# Editing a minibinder against a FlgN family protein

Our target was a FlgN family protein from Dethiosulfovibrio, or possibly one domain of it. The site was a mostly helical surface, where methionines and leucines lay among charged side chains.

The target sequence: MPVKLEDLVAGLLRQELDLYRLLRSRIDAELEAIDGDDMDLLMSILQEKQSIISRQELLMERWGDVSSELGISEGRDEPVFWKALASAVGERGYEALISRVREIQDLVSASIDFENVAQEKMAGKLSELRSRMSRVANGKKAVRGYMGSI

The starting binder, 66 residues long: MSVREMRRQLRRIRRRYRRTGRLTREDLYFLFRGVEFFEELDPGDLDDPEVREFQDELEDFFEEIP

Here is the predicted structure of the unmutated complex.
Amino acid sequence: MPVKLEDLVAGLLRQELDLYRLLRSRIDAELEAIDGDDMDLLMSILQEKQSIISRQELLMERWGDVSSELGISEGRDEPVFWKALASAVGERGYEALISRVREIQDLVSASIDFENVAQEKMAGKLSELRSRMSRVANGKKAVRGYMGSI
Amino acid sequence: MSVREMRRQLRRIRRRYRRTGRLTREDLYFLFRGVEFFEELDPGDLDDPEVREFQDELEDFFEEIP
Repeated sequence: MPVKLEDLVAGLLRQELDLYRLLRSRIDAELEAIDGDDMDLLMSILQEKQSIISRQELLMERWGDVSSELGISEGRDEPVFWKALASAVGERGYEALISRVREIQDLVSASIDFENVAQEKMAGKLSELRSRMSRVANGKKAVRGYMGSI
Repeated sequence: MSVREMRRQLRRIRRRYRRTGRLTREDLYFLFRGVEFFEELDPGDLDDPEVREFQDELEDFFEEIP
């Protein structure tokens, strides 16, 4: 039965990896949309990212099946979970699963870095927006004063 | 989105900013659309008190953030 548990975990990790790959592609598109000042596209991408994050949260709940198969109450956030998994699937099986986990961790790290880049780009546009609003406000005050004098 | 709805959204953003010091990408999108609204607005529409109040609130917010 170790193969059955190993297959369950490998399937969950594969689905998680696919979701992070999709998220990564959306972050790349987000950076391009910001650079291009395409705010309608940006909002669409943000909505897609929210959907992917929701799917990840649902996927995370399924790790309870793994805890049940291991006979423990702890989740994958606890060291005891991974110790129990290693014992149940053996060294070779565990090494294969951990290789997938590292791949996911690398994607998460890259995604965080590019999320920070996206945030910096948007914050940098704030100064431009302030200037645009100031010009609009000053222009409208001048027109309003002129129209009131005639 | 109506001007009343935009003012409500701005008040939510302003409240969260005062508490956290942060603007999300959705907040920046809203601010972008708010500026565009005034850039595209006909001068005569500035007589609407709701529009004038939104303009004042948006200008005040831009002065509040660094």

Every structure and outcome here was a computer's prediction of the interface, and none came from an experiment.

At the start, the binder's second helix ran across target M39, M122, L126 and L129, and its fourth helix met target R130 and M133. Each variant was built from the best design so far, which we will call the reference, and compared with it. All edits were to the binder.

## F38I and L46E

With F38I and L46E, predicted binding was essentially unchanged. I38 still touched target M133 but lost the backbone hydrogen bond to target K140. On the third helix, E46 stayed against K140 and added a salt bridge to target R144. Gains and losses may have cancelled, and the starting design remained the reference.

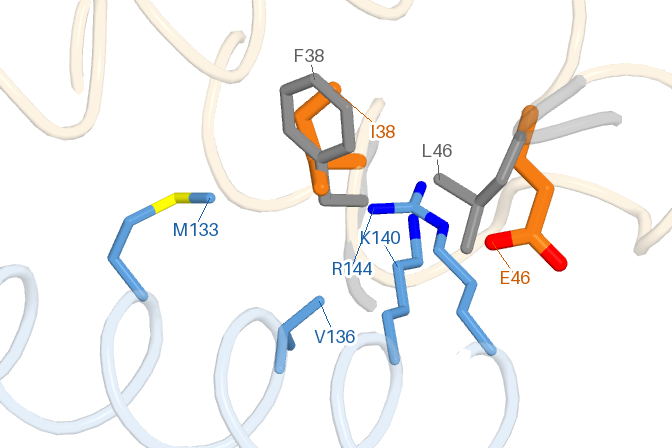
F38I and L46E near target M133, V136, K140 and R144, with old side chains gray, new ones orange and target residues blue. In every panel, a dashed line is a polar contact in that particular model; the description keeps to bonds found in a majority of the models.

## E36V, F62Y and I65S

E36V, F62Y and I65S made the modelled interface deteriorate. Position 36 only grazed target R132 either way, and Y62 kept the phenylalanine's contacts. In the tail, S65 lost the isoleucine's contact with target L126. Adding hydroxyl groups beside a greasy patch could explain the decline.

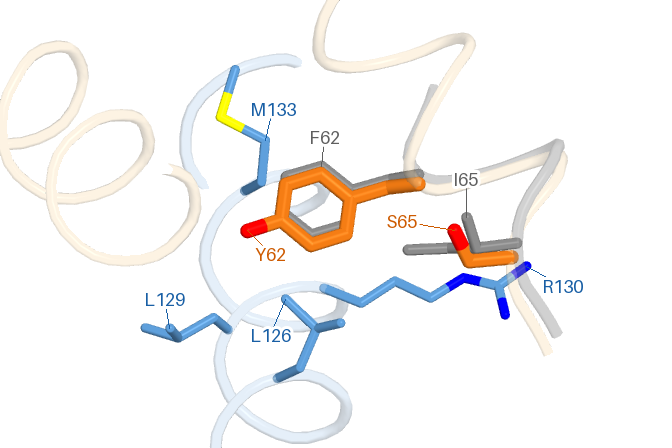
F62Y and I65S beside target L126, L129, R130 and M133.

## R33I and E36D

R33I with E36D left computed binding about level. On the second helix, I33 gave up the salt bridge to target D40, while D36 formed one with target R132. Perhaps one ion pair paid for the other, but the reference stayed.

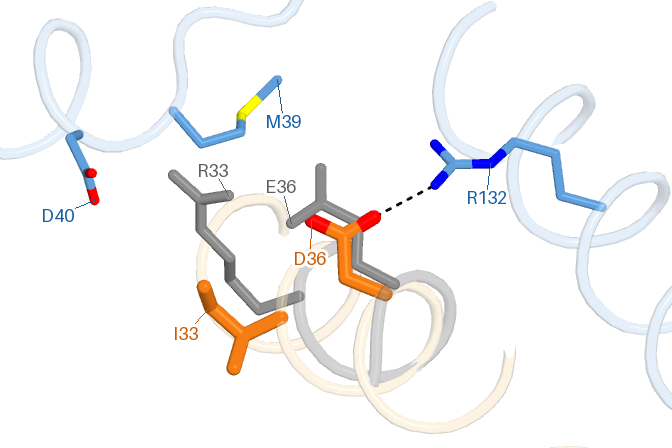
E36D and R33I with target M39, D40 and R132.

## F32Y and F38I

For F32Y and F38I, the modelled interaction held steady, and neither was kept. Y32 lay against target M39 and L129 as the phenylalanine had, suggesting room for a hydroxyl. I38 shifted from target M133 to V136 and again lost the backbone bond to target K140.

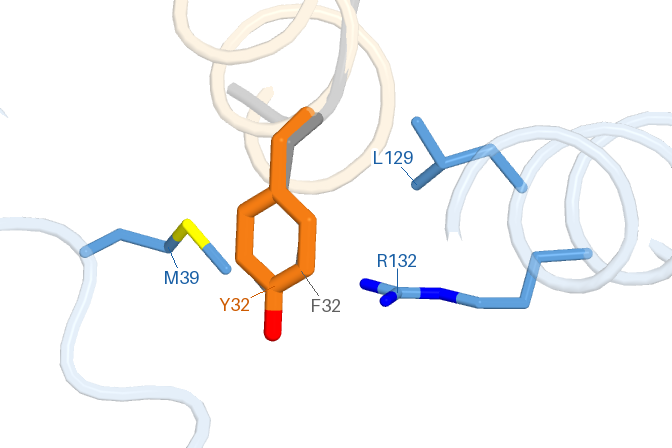
F32Y with target M39, L129 and R132.

## R25N and L31S

R25N and L31S were predicted to diminish binding. Near the start of the second helix, R25 had formed salt bridges with target E30 and E115. Neutral N25 lost them, though it hydrogen-bonded to E30 and touched target L42, L46 and M122. Position 31 only brushed target L126 and L129 before and after, so the lost charge seemed the likelier cause.

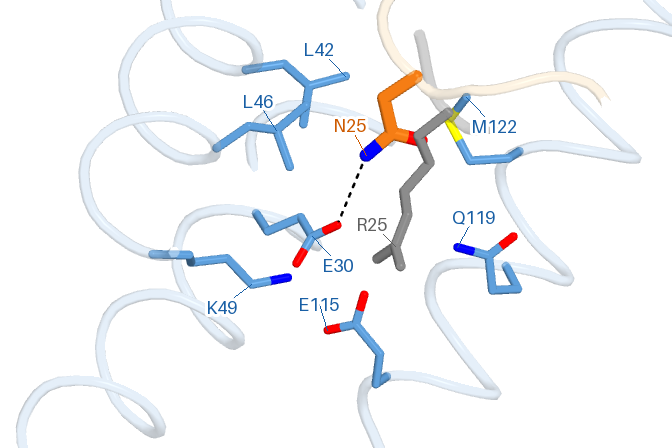
R25N among target E30, L42, L46, K49, E115, Q119 and M122.

## V35L, L46H and L58D

After V35L, L46H and L58D, computed binding went down sharply. The complex could not be placed reliably, so we had only the old contacts to reason from. V35 had nestled among target L129, R132 and M133, binder L46 had met target K140, and L58 had rested on M133. Crowding at 35 or a charge beside the methionine were plausible causes.

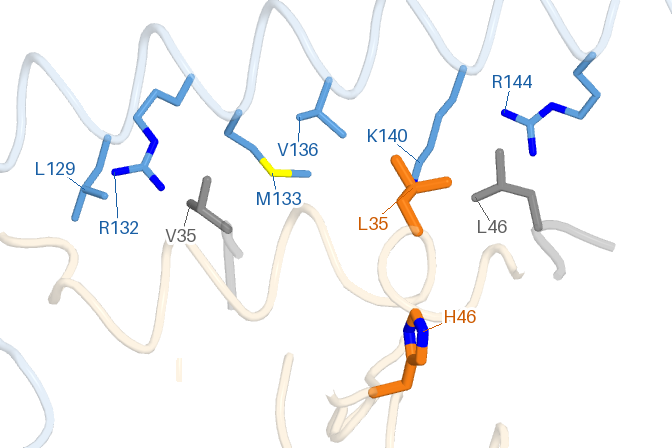
V35L and L46H laid onto the earlier design's pose, with target L129, R132, M133, V136, K140 and R144.

## L46W

L46W alone made no real difference to predicted binding. The tryptophan reached target V143 as well as K140, while binder P43 lost its contact with V143. Extra bulk at this edge apparently bought little, and the leucine stayed.

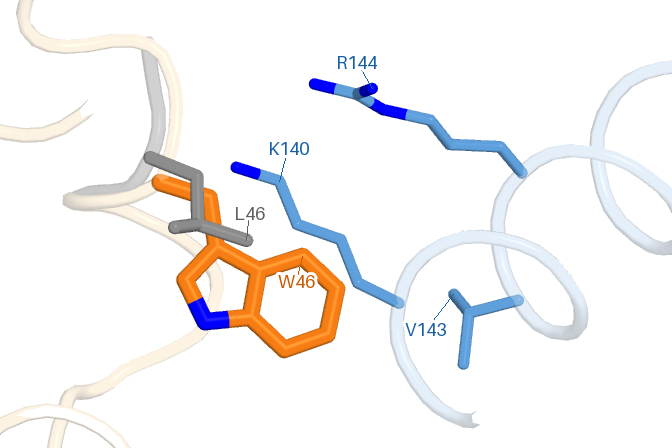
L46W beside target K140, V143 and R144.

## F32L, L41F and L58R

With F32L, L41F and L58R, the modelled interface deteriorated badly, leaving no trustworthy arrangement to inspect. F32 had spanned target M39 and L129, while L41, in a loop, had hardly reached target K140. Once again a charge had replaced L58 beside target M133. That made it a suspect, though losing the ring at 32 could also have mattered.

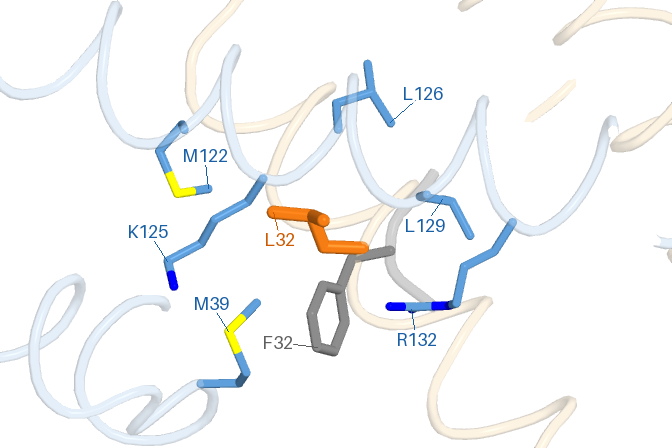
F32L with target M39, M122, K125, L126, L129 and R132.

## E39L and L46F

E39L and L46F gave a weaker modelled interaction. L39 touched target R132 and V136 but could not form the glutamate's salt bridge with R132. F46 still met target K140. Since tryptophan had been tolerated at 46, the missing acid at 39 was the more natural explanation.

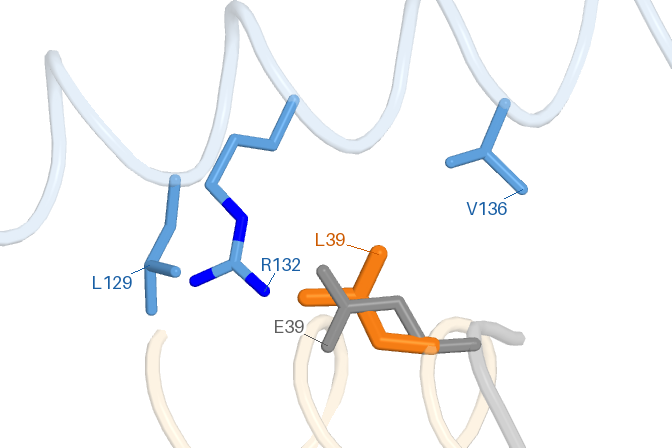
E39L near target L129, R132 and V136.

## L31E, R33L and R52F

Under L31E, R33L and R52F, predicted binding was greatly reduced, and no dependable complex emerged. R52 had made no consistent target contact, and R33's bridge to target D40 had been lost before without net harm. Suspicion therefore fell on L31E, which may have put a charge near target L126 and L129 or disturbed the binder's own core.

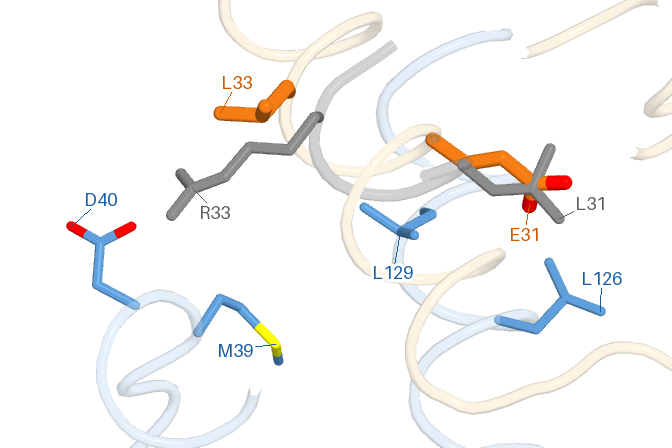
L31E and R33L with target M39, D40, L126 and L129.

## L23V

L23V, on its own, improved the modelled interface. In the loop before the second helix, the leucine had offered a backbone hydrogen bond to target Q119. The valine instead settled against target M122 and L126, and binder L28 gained target M39 and K125. The compact side chain may have let this end sit closer to the hydrophobic surface. This variant became the reference.

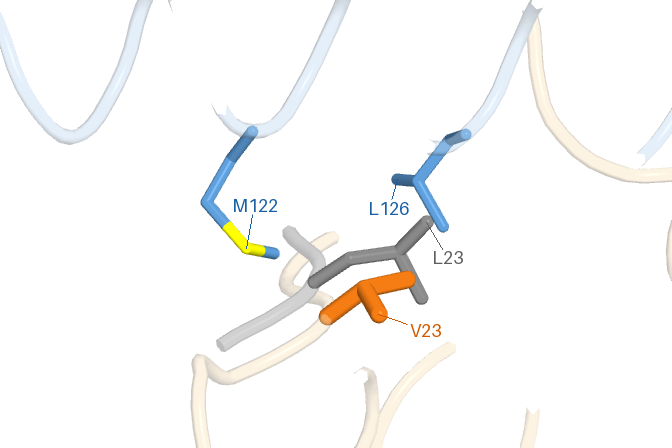
L23V beside target M122 and L126.

## E36D, E39N and F62D

E36D, E39N and F62D sent computed binding steeply down, with no credible docking left. E36D had appeared earlier without net cost. The other edits removed the acid at 39, paired with target R132, and the ring covering target L129, R130 and M133. An aspartate would probably suit that largely nonpolar spot poorly.

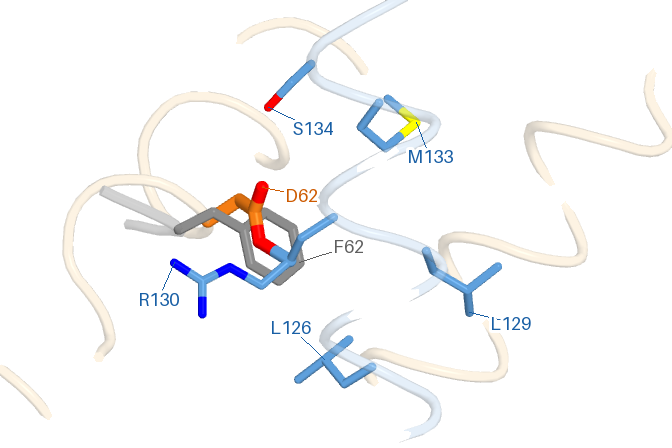
F62D with target L126, L129, R130, M133 and S134.

## R25K, Q55M and I65L

R25K, Q55M and I65L were predicted to boost binding, and all were carried forward. K25 preserved the salt bridges to target E30 and E115, and L65 kept the isoleucine's contacts with target L126 and R130. On the fourth helix, M55 traded a hydrogen bond to target K140 for packing against target A137 and K141, while binder E59 gained a bridge to K141. Methionine can lie along a lysine's carbon chain, which may have helped, but no edit was isolated.

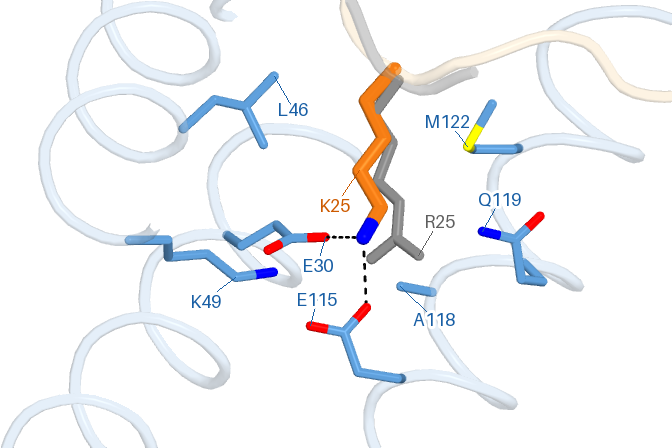
R25K among target E30, L46, K49, E115, A118, Q119 and M122.

## R22S, K25V and P43V

With R22S, K25V and P43V, the modelled interaction got weaker. R22 had only skimmed target Q119, and V43 added target K140 and R144 to the proline's contact with V143. V25 touched target L42 and M122 but lost the bridges to E30 and E115. As with asparagine, neutralizing this position seemed costly.

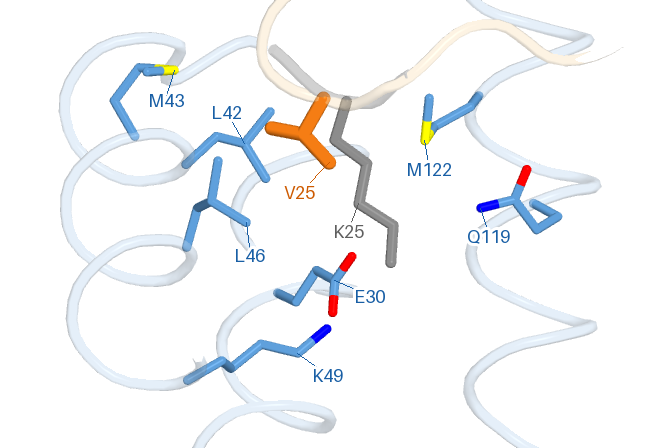
K25V with target E30, L42, M43, L46, K49, Q119 and M122.

## V23W and M55S

V23W with M55S reduced predicted binding. W23 spread over target M122, A123 and L126, whereas S55 fell away from target A137 and K141. Binder E26, E39 and L46 also lost packing contacts. The short serine may have left a gap, or the tryptophan may have nudged the binder aside.

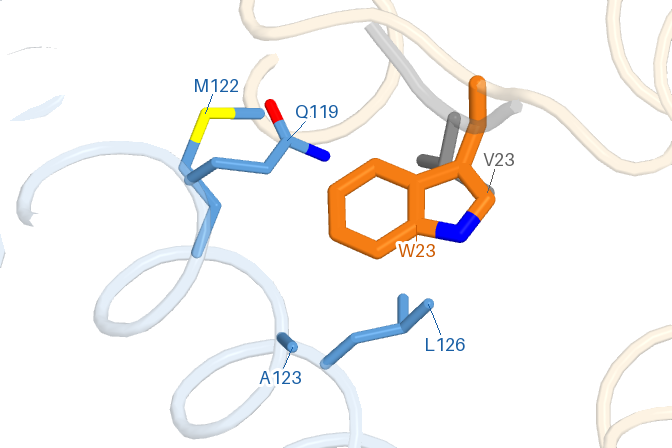
V23W near target Q119, M122, A123 and L126.

## E26P and Y29S

With E26P and Y29S, computed binding went up, and this became the reference. P26 faced target M43 and L46, and S29 faced target M39 and M43, just as their predecessors had. Binder F32 gained target K125, but the contacts explained little. Proline is often comfortable at the start of a helix, and removing charge and bulk may have eased the fit against these nonpolar residues.

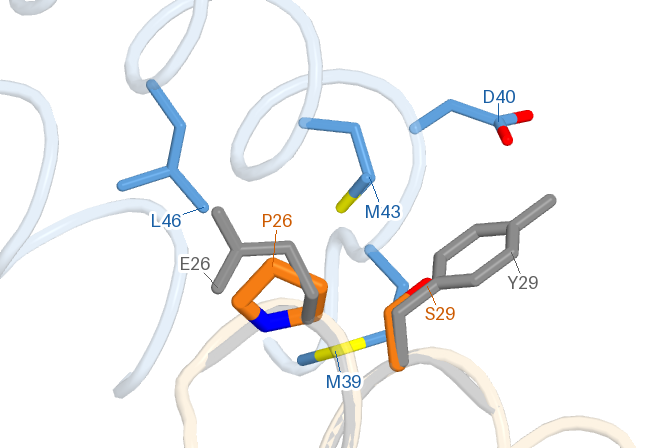
Y29S and E26P facing target M39, D40, M43 and L46.

## E39N, F62A and L65F

E39N, F62A and L65F were predicted to diminish binding severely. N39 lost the bridge to target R132, and A62 kept only target M133, releasing L129 and R130. F65 lay against target L126 and R130, yet a ring in the tail apparently could not make up for those losses.

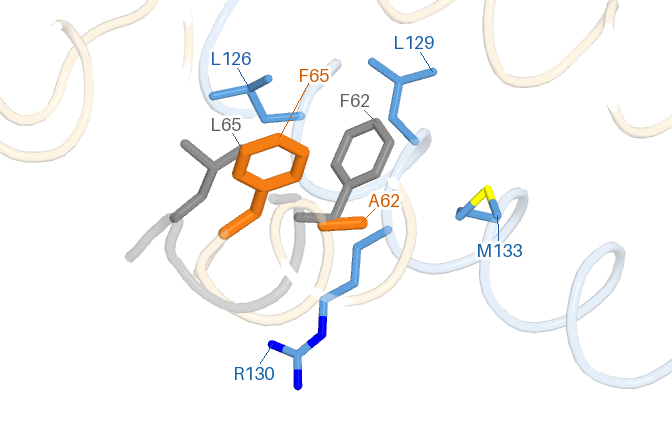
F62A and L65F beside target L126, L129, R130 and M133.

## F38M and R52E

F38M and R52E left predicted binding much as it was, so the reference stood. M38 touched target M133 and K140 but lost V136 and the backbone bond to K140. E52 turned a like-charge encounter with target R144 into a salt bridge. That brought no net gain, perhaps because exposed ion pairs compete with water.

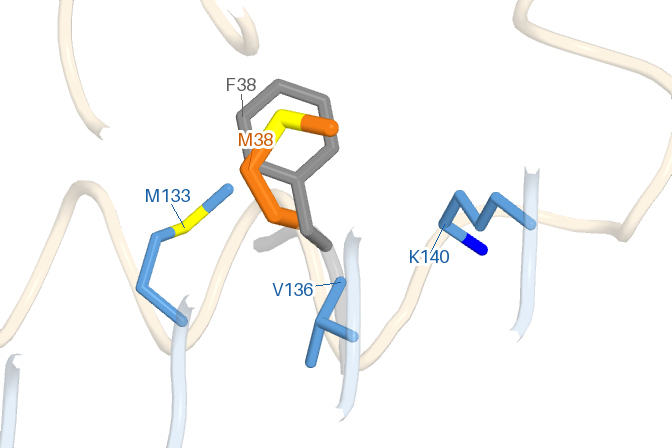
F38M with target M133, V136 and K140.

## The design and its target

The best design was the E26P and Y29S variant, which also carried L23V, R25K, Q55M and I65L. Its predicted binding was greatly improved over the start, and its interface was modelled with confidence.

The final sequence: MSVREMRRQLRRIRRRYRRTGRVTKPDLSFLFRGVEFFEELDPGDLDDPEVREFMDELEDFFEELP

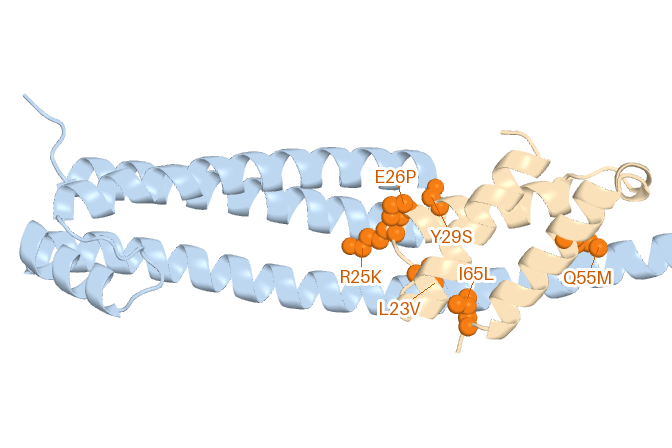
The whole final complex, with the target pale blue, the binder pale orange and side chains that differ from the start as orange spheres.

So what did this target want? The predictions favored nonpolar cover over target M39, M122, L126, L129 and M133, supplied by binder L28, F32, V35, L58, F62 and L65. Every variant that replaced F62 or charged position 58 fared worse, although each carried other edits. Valine at 23 was the only benefit traced to a single edit.

Around that core, the predictions favored a positive side chain at binder 25 for target E30 and E115, and glutamate at 39 for target R132. Methionine at 55, reaching target A137 and K141, and the compact P26 and S29 pair, facing target M43, arrived in improving combinations. Binder 38 accepted other hydrophobic residues, while new salt bridges to target R144 brought no net gain.

The changes to avoid, by these predictions, were neutralizing 25 or 39, shrinking the ring at 62, and putting polar or charged side chains at 31, 58 or 62.